# Editing an antibody against a profilin-2-like protein

A helix-borne arginine, next in sequence to a loop phenylalanine, marks this site on a profilin-2-like protein from Sparidae, the sea breams. The binder is an antibody Fv. All structures and binding outcomes here are in silico predictions rather than measurements.

Target sequence: MSWDQWTTNMLENKEVAEAAICGKEGGIWSASDMFKGITPDEIKALYAGTEGPGNGSIVNLAGIKAMVLKTEESNGNKVITLVTMKNTVMSESSPLVIGFFKTGLVIGLGKPGFRSVGVTVESTTSQLKNRGL

Starting design: VH: DVQLQESGPSLVKPSQTLSLTCSVTGDSITNKLWSWIRKFPGNRLEYMGFVYSKKNKSYNPSLKSRISITRDTSKNQYYLDLNSVTTEDTATYYCANNDGDYWGQGTLVTVSA VL: DIVLTQSPATLSVTPGNSVSLSCRASQSVYYYLHWYQQKSHESPRLLIKYAKFLDSGIPSRFSGSGSGTDFTLSINSVETEDFGMYFCQQDYYTPYTFGGGTKLEIK

Here is the predicted structure of the unmutated complex.
């Protein structure tokens, strides 16, 4: 299964607006339109420093700014749940969820008003882990 | 400065359609979530639904076959239509943005024969 | 639908004292729990988003805590303008739901 097939599968959930899968070294393996602007430095920042579940920490991805609500573990994978901040890129607050697997990470942006992107990111991350990734 | 204002009838007969307008000033309604909420006698609040676009909206299942929320971007307005009302639909109706930091003043609608 | 149970239904307090209001969800709503104040003849006023983040312009005597199913709104040193209804609201599951409210009244 190609990386594009993984992101296409995530986008089958009508509540998911954007999807990406990236390597932990900063490479974009697959991304929908808004996430094509993610930079290697933005990915590396997700792994840098002391990363507690620090409520209110700010993450930047492709011009999207998001505030961390919770960092937790789901089925052995680290998952960060965020909410996007309104700016020139995002006119409405939306859920942003990041799931970490051994060699990379899964990113999902939800449509405004809907939250099931988190389930999609967690499921995709778990499936990648089960395949030894 | 964003402001929301409800308008429509204050009295509606049972079995009729309740139609309300929310007029928004100070911001465009495009690419934003807009909600209808009502408050029953006895201080119970009910979230009726929201609209973002024709394809991105959600209605409370208790109202599913009766409710429609629509918008007119040229007038910067969005609308509530509630069909087949009964006296149990008597409430104060609010329009609000989905983040909840801007609300209309509310309009009392009484359903009575 | 997610049921939000607020307790107590009525809370009587002398100004200057501190209070805590409870909201319990029938299943986890994670951090997607918000608090509103509504005074007589007014529209609801947002106090706290995402369990703990004060909305702009809300006095620091208000604070929120909790996650999952158990949430608390605290008011340190209650002032006379604080009396009224308090509602919690979740937006994790559709339909969004409100709690039944707590009435804060002067003792």
């Amino acid at each position: 299964m190609s990386w594009d097939q993984w992101t296409t599968n995530m986008l089958e959930n009508k509540e998911v607006a954007e999807a990406a899968i990236c390597g932990k070294e900063g490479g974009i393996w697959s991304a929908s339109d808004m996430f094509k602007g993610i930079t290697p430095d933005e990915i590396k920042a997700l792994y840098a420093g002391t990363e507690g579940p620090g409520n209110g920490s700010i993450v930047n991805l492709a011009g999207i700014k998001a505030m961390v609500l919770k960092t937790e573990e789901s089925n052995g994978n680290k998952v960060i749940t965020l909410v996007t901040m309104k700016n020139t890129v995002m006119s409405e607050s939306s859920p942003l969820v990041i799931g970490f697997f051994k060699t990379g990470l899964v990113i999902g942006l939800g449509k405004p008003g809907f939250r099931s992107v988190g389930v999609t990111v967690e499921s995709t991350t778990s499936q990648l882990k089960n395949r030894g990734l | 400065d964003v402001q929301l204002q409800e308008s429509g009838p204050s009295l509606v007969k049972p079995s009729q359609t309740l139609s309300l307008t929310c007029s928004v000033t100070g911001d465009s309604i495009t690419n934003k979530l807009w909600s209808w909420i009502r408050k029953f006698p006895g201080n119970r609040l009910e979230y009726m639904g929201f609209v973002y676009s024709k394809k991105n909206k959600s209605y409370n299942p208790s109202l599913k076959s009766r409710i429609s929320i629509t918008r007119d971007t040229s007038k910067n307005q969005y609308y509530l239509d509630l069909n087949s009302v009964t006296t149990e639909d008597t409430a104060t109706y609010y329009c609000a943005n989905n983040d909840g930091d801007y609300w209309g003043q509310g309009t009392l609608v009484t359903v009575s024969a | 639908d997610i049921v939000l149970t607020q307790s107590p239904a009525t809370l009587s307090v002398t100004p200057g004292n501190s209070v805590s209001l409870s909201c319990r969800a029938s299943q986890s709503v994670y951090y997607y729990l918000h608090w509103y104040q509504q005074k007589s003849h007014e529209s609801p006023r947002l106090l706290i988003k995402y369990a703990k983040f004060l909305d702009s312009g809300i006095p620091s005597r208000f604070s929120g805590s909790g996650s999952g199913t158990d949430f608390t709104l605290s008011i340190n040193s209650v002032e006379t303008e604080d009396f009224g209804m308090y509602f919690c609201q979740q937006d994790y599951y559709t339909p969004y739901t409100f709690g039944g409210g707590t009435k804060l009244e002067i003792k």

The prefixes H: and L: mark the antibody's heavy and light chains, each numbered sequentially, and unprefixed residues belong to the target. Each mutant is made from the current lead, the best design so far, and compared with it.

## H:F50→P + L:Y32→P

H:F50 in CDR-H2 packs against G113 and F114, while L:Y32 in CDR-L1 lies against R115. True or false: the double proline mutant is predicted to outbind the starting design?

False, it is predicted to underperform badly, and no reliable pose emerges. Proline removes the aromatic surface and constrains the backbone, either of which could hurt, but neither edit can be blamed individually.

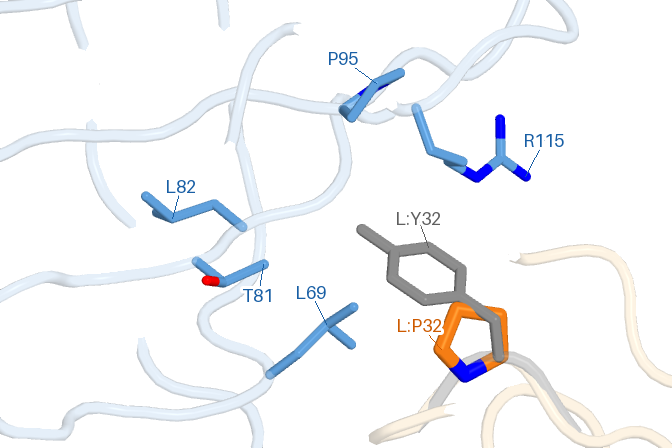
L:Y32→P, overlaid on the earlier pose near L69, T81, P95 and R115, with the old side chain gray, the new one orange and target residues blue. Here and below, any dashes link polar atoms that lie close in one sampled model; the description keeps to bonds found in a majority of the models.

## H:F50→Y

This edit adds a hydroxyl to the ring that meets G113 and F114. Is it neutral for predicted binding?

No, it is detrimental. The pose shifts and H:Y50 finds no lasting contact. H:Y52 now reaches F114, and L:Y30 and L:Y92 reach K70, but H:N31 and H:L33 lose their hold on S91 and E92. The spot probably has little room for a polar tip.

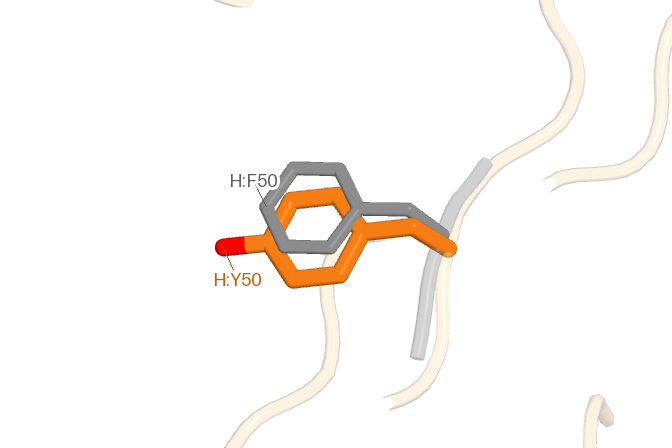
H:F50→Y, with the old binder overlaid on the new pose and no target residue near enough to draw.

## L:Y92→R

L:Y92 in CDR-L3 rests against R115. With arginine there, is predicted binding better, worse or tied?

Much worse, and the model cannot place the antibody with confidence. A positive charge beside R115 probably repels it and may compete for L:D91, its salt-bridge partner.

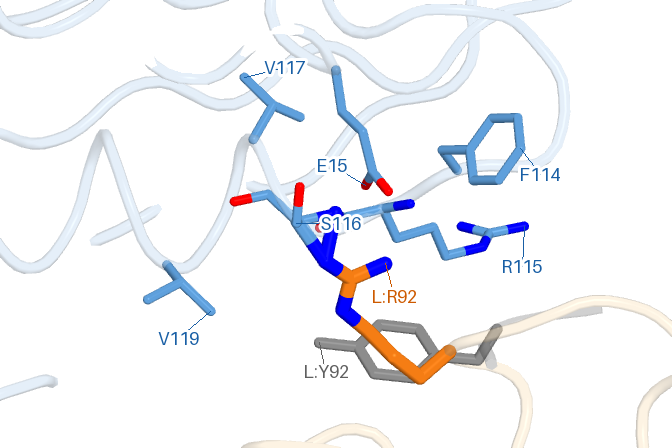
L:Y92→R with nearby F114, R115, S116 and V119.

## L:Y92→G

Here the same tyrosine on R115 gives way to a residue with no side chain. True or false: this mutant is expected to outbind the current lead?

False, the two roughly tie, and the tyrosine stays. L:G92 only grazes R115, so the ring's packing seems dispensable, and arginine's penalty more likely comes from what it adds.

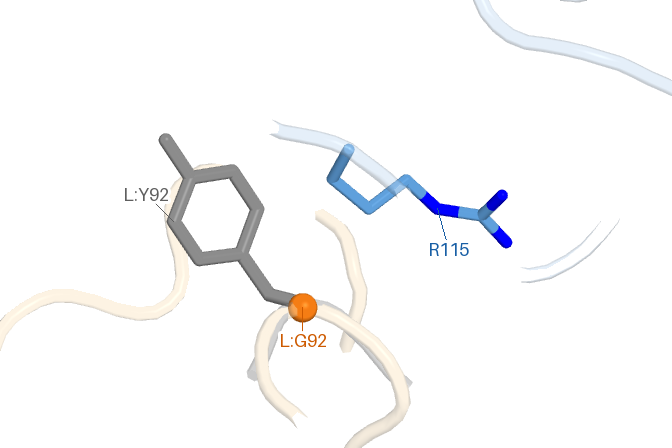
L:Y92→G beside R115.

## L:Y31→F

L:Y31 in CDR-L1 packs against K70. Is removing its hydroxyl neutral for modelled binding?

No, it is strongly detrimental. The ring now sits against L69 instead. The hydroxyl may help hold it in the polar surroundings of K70, though the contacts do not explain so large a drop.

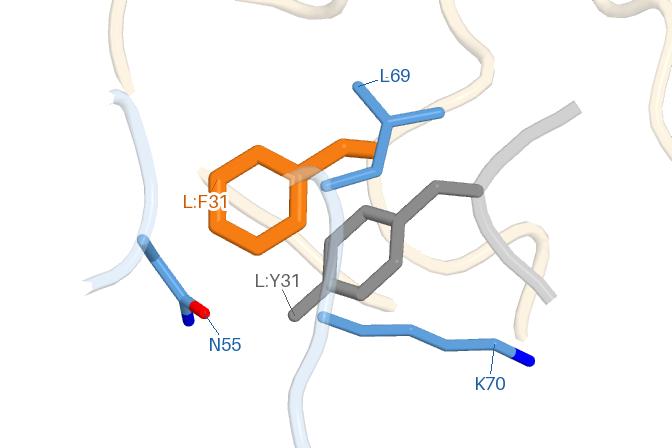
L:Y31→F near N55, L69 and K70.

## H:Y52→R

H:Y52 in CDR-H2 leans on P112. Which tag fits the arginine mutant's predicted binding: better, worse or tie?

Better, and it becomes the current lead. H:R52 still packs on P112, and H:D99 in CDR-H3 gains a hydrogen bond to S93. Arginine's long, flexible chain may cover the proline while letting the heavy chain settle more closely against the loop bearing S93.

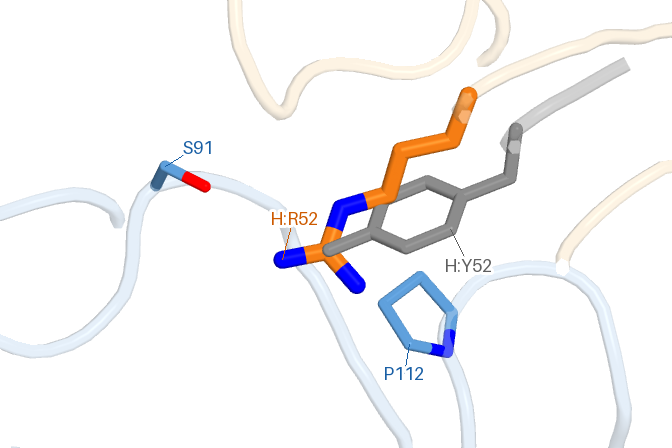
H:Y52→R beside S91 and P112.

## H:N98→L

H:N98 in CDR-H3 just brushes G113. True or false: leucine here is predicted to outperform the current lead?

False, it falls far behind, with no dependable pose. A bulky, nonpolar side chain may crowd the target's loop or distort this very short CDR.

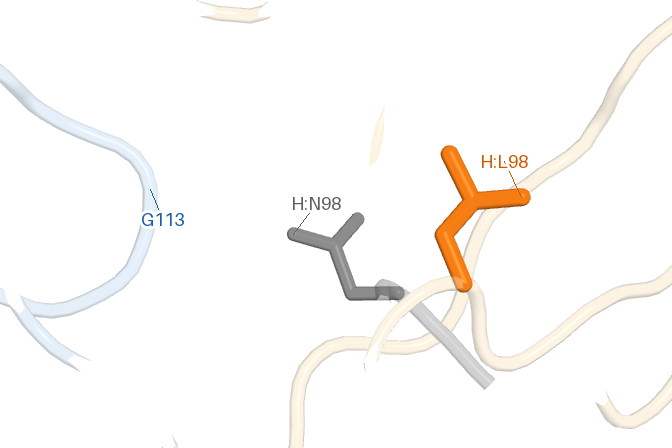
H:N98→L next to G113.

## H:N97→A

The neighboring H:N97 makes only glancing contact with K86. Is trimming it to alanine neutral for predicted binding?

No, it is very detrimental. H:A97 has no persistent contact, and the losses spread: H:R52 leaves P112, L:T94 leaves F114, and the hydrogen bond from H:D99 to S93 disappears. The asparagine probably supports the shape of CDR-H3.

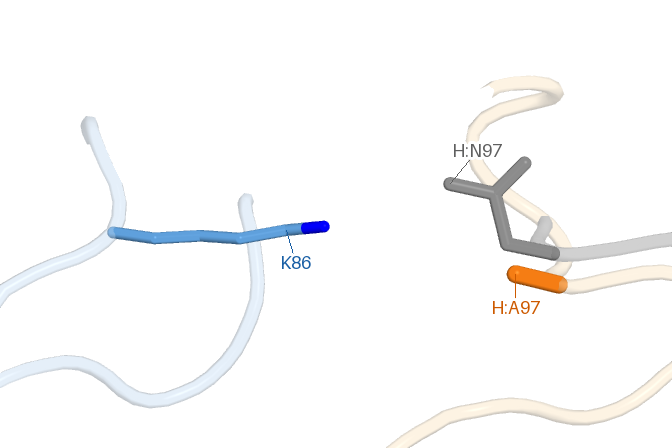
H:N97→A near K86.

## H:N31→G + L:K52→S

H:N31 in CDR-H1 makes a backbone hydrogen bond with S91, and L:K52 in CDR-L2 skims N55 and L69. Does the pair leave computed binding better, worse or tied?

Better, so both edits join H:Y52→R in the current lead. H:G31 keeps the bond, which needs no side chain, while L:S52 makes no regular contact. Glycine may ease the backbone fit, or losing a lysine may help near the positive K70. The pair's effects cannot be separated.

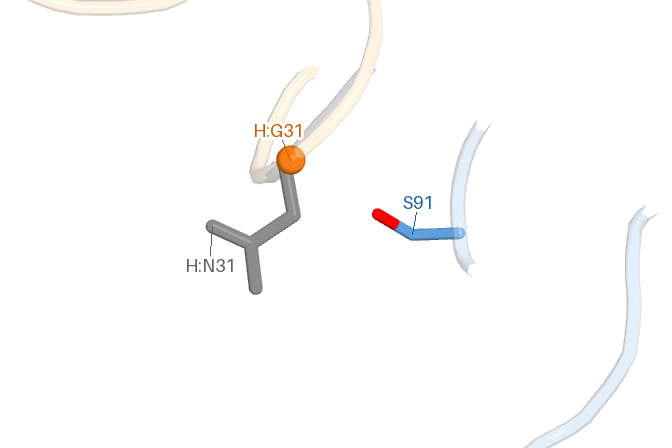
H:N31→G beside S91.

## H:K57→Y

H:K57 in CDR-H2 lies at the fringe of F114. True or false: tyrosine here is expected to outbind the current lead?

False, they come out about level, and lysine stays. The new ring hardly reaches F114 either, so the position is probably too peripheral for aromatic packing.

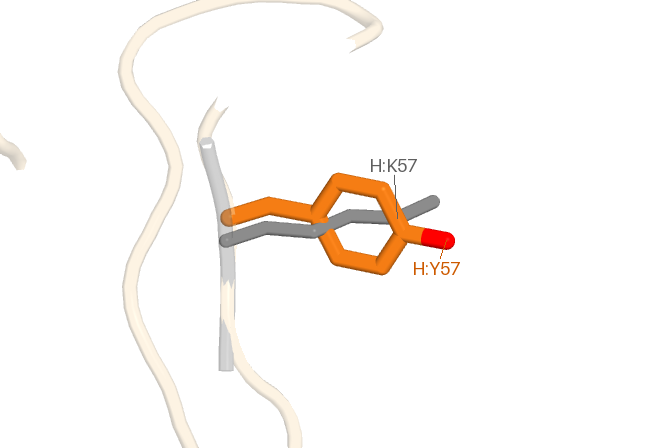
H:K57→Y, with no target residue close enough to show.

## L:Y50→I

L:Y50 in CDR-L2 covers the strand residues L69 and V83. Is isoleucine a neutral replacement in the prediction?

No, it is detrimental. L:I50 makes no stable contact. H:L33 gains packing on G113, and H:N98 and L:D91 gain contacts with R115, but H:K55 and H:N56 let go of K111 and H:D99 loses S93. Isoleucine is hydrophobic like the patch, yet seems too short to reach it.

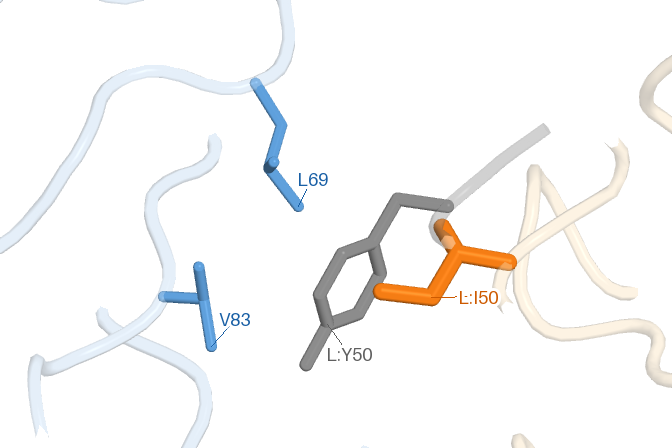
L:Y50→I with L69 and V83.

## L:Y50→L

Leucine, which branches farther from the backbone, now replaces the same ring over L69 and V83. Is predicted binding better, worse or tied?

Far worse. L:L50 also fails to hold the patch, and the contacts of H:N56 with K111 and H:D99 with S93 go, along with the backbone hydrogen bond between L:D91 and R115. Both aliphatic mutants suggest a need for tyrosine's reach and flat face.

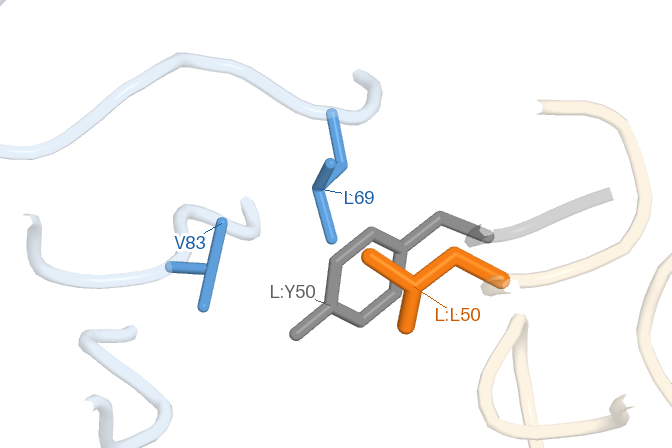
L:Y50→L with L69 and V83.

## L:Y30→F

L:Y30 in CDR-L1 has no consistent partner on the target. True or false: phenylalanine here is predicted to outperform the current lead?

False, it is about a tie, and the edit is not kept. L:F30 is just as unengaged. Unlike the hydroxyl of L:Y31 next door, this one seems to contribute little.

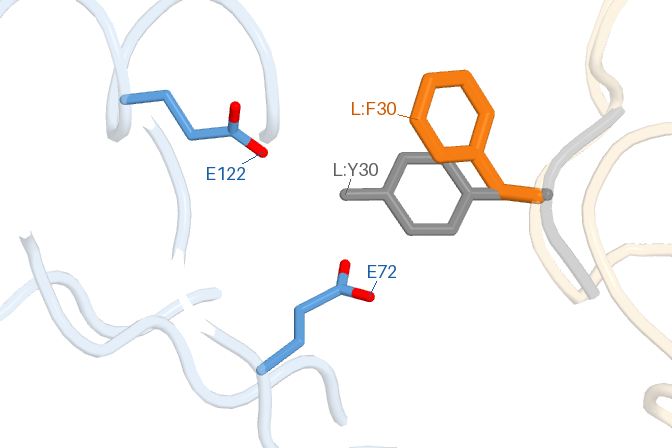
L:Y30→F near E72 and E122.

## L:Y92→T

L:Y92 still lies against R115 in the current lead. Is threonine there neutral for modelled binding?

No, it is detrimental. L:T92 scarcely meets R115, and H:D99 loses its hydrogen bond to S93. Glycine ties at this position, albeit in an earlier design, so lost packing is an incomplete explanation. Threonine's branching close to the backbone may disturb CDR-L3.

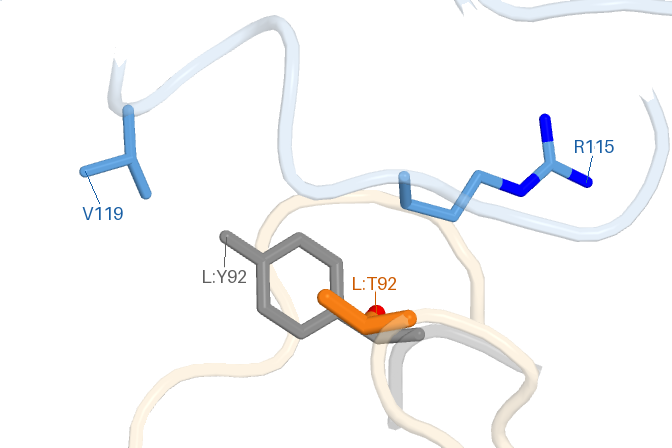
L:Y92→T beside R115 and V119.

## L:F53→D

L:F53 in CDR-L2 spreads over G56, M67 and L69. How should the aspartate mutant's predicted binding be tagged: better, worse or tie?

Worse by a wide margin, with no convincing pose. Aspartate probably leaves this nonpolar patch uncovered, and burying its charge there would mean shedding water without gaining a partner.

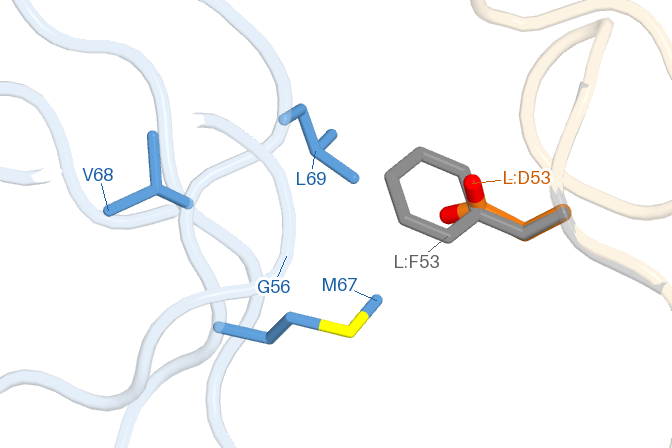
L:F53→D, overlaid on the earlier pose near G56, M67, V68 and L69.

## H:N98→G

H:N98, at the edge of G113, now loses its side chain. True or false: this mutant is predicted to outbind the current lead?

True, and it becomes the current lead. H:G98 only lightly touches E92, so added contact is an unlikely cause. Taken with the leucine result, this suggests a cramped turn that benefits from less bulk and more backbone freedom.

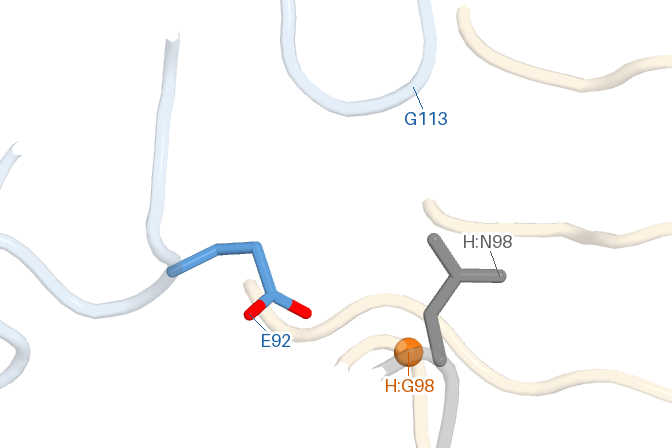
H:N98→G near E92 and G113.

## H:N56→D

H:N56 in CDR-H2 packs against K111 and hydrogen-bonds to the backbone of P112. Is the similarly shaped aspartate neutral for predicted binding?

No, it is severely detrimental. H:D56 keeps only a faint contact with K111, while H:G31 and H:L33 lose their contacts with S91 and E92. Asparagine can donate a hydrogen bond to a backbone carbonyl and aspartate cannot, which probably outweighs any attraction to the lysine.

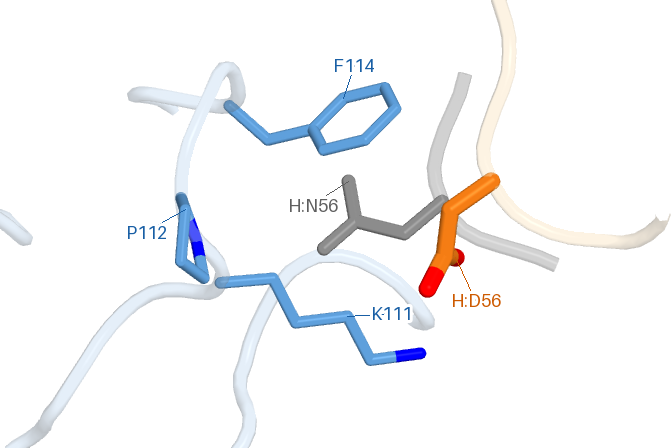
H:N56→D beside K111, P112 and F114.

## What this target wants from a binder

The best design carries H:N31→G, H:Y52→R, H:N98→G and L:K52→S. It is predicted to bind far better than the starting design, and its interface is modelled with confidence.

Final design: VH: DVQLQESGPSLVKPSQTLSLTCSVTGDSITGKLWSWIRKFPGNRLEYMGFVRSKKNKSYNPSLKSRISITRDTSKNQYYLDLNSVTTEDTATYYCANGDGDYWGQGTLVTVSA VL: DIVLTQSPATLSVTPGNSVSLSCRASQSVYYYLHWYQQKSHESPRLLIKYASFLDSGIPSRFSGSGSGTDFTLSINSVETEDFGMYFCQQDYYTPYTFGGGTKLEIK

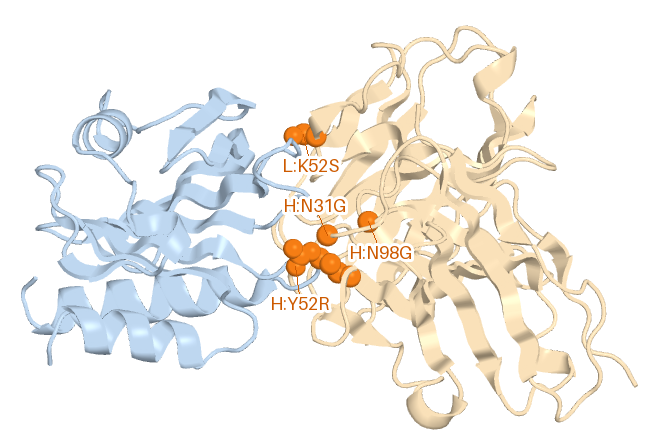
The whole final complex, with the target pale blue, the binder pale orange and the side chains that differ from the start as orange spheres.

On the strands, the predictions favor aromatic rings: L:F53 over G56, M67 and L69, and L:Y50 over L69 and V83. They also favor tyrosine at L:Y31, which in the final model packs on K70 and hydrogen-bonds to E72.

Along the stretch from K111 to R115, they favor the plain ring of H:F50 against G113 and F114, the long chain of H:R52 on P112, and a hydrogen-bond donor at H:N56. R115 pairs with the acidic L:D91 and is flanked by L:Y32 and L:Y92, while L:T94 meets F114 and L:Y96 bonds to the G113 backbone. Of these light-chain contacts, only L:Y92 is probed alone, and its ring appears optional.

Around K86 and S91 to S93, the final model relies on backbone hydrogen bonds from H:G31 and H:L33, and on H:D99, which pairs with K86 and bonds to S93 despite the like charge of nearby E92. Behind it, the predictions favor keeping H:N97 and leaving room with H:G98.

They disfavor charge on the nonpolar patch, aliphatic substitutes for L:Y50, arginine or threonine at L:Y92, leucine at H:G98 and the paired prolines. Even small polar changes at H:F50, H:N56 and L:Y31 are predicted to cost binding, whereas the edits tried at the peripheral H:K57 and L:Y30 make little difference.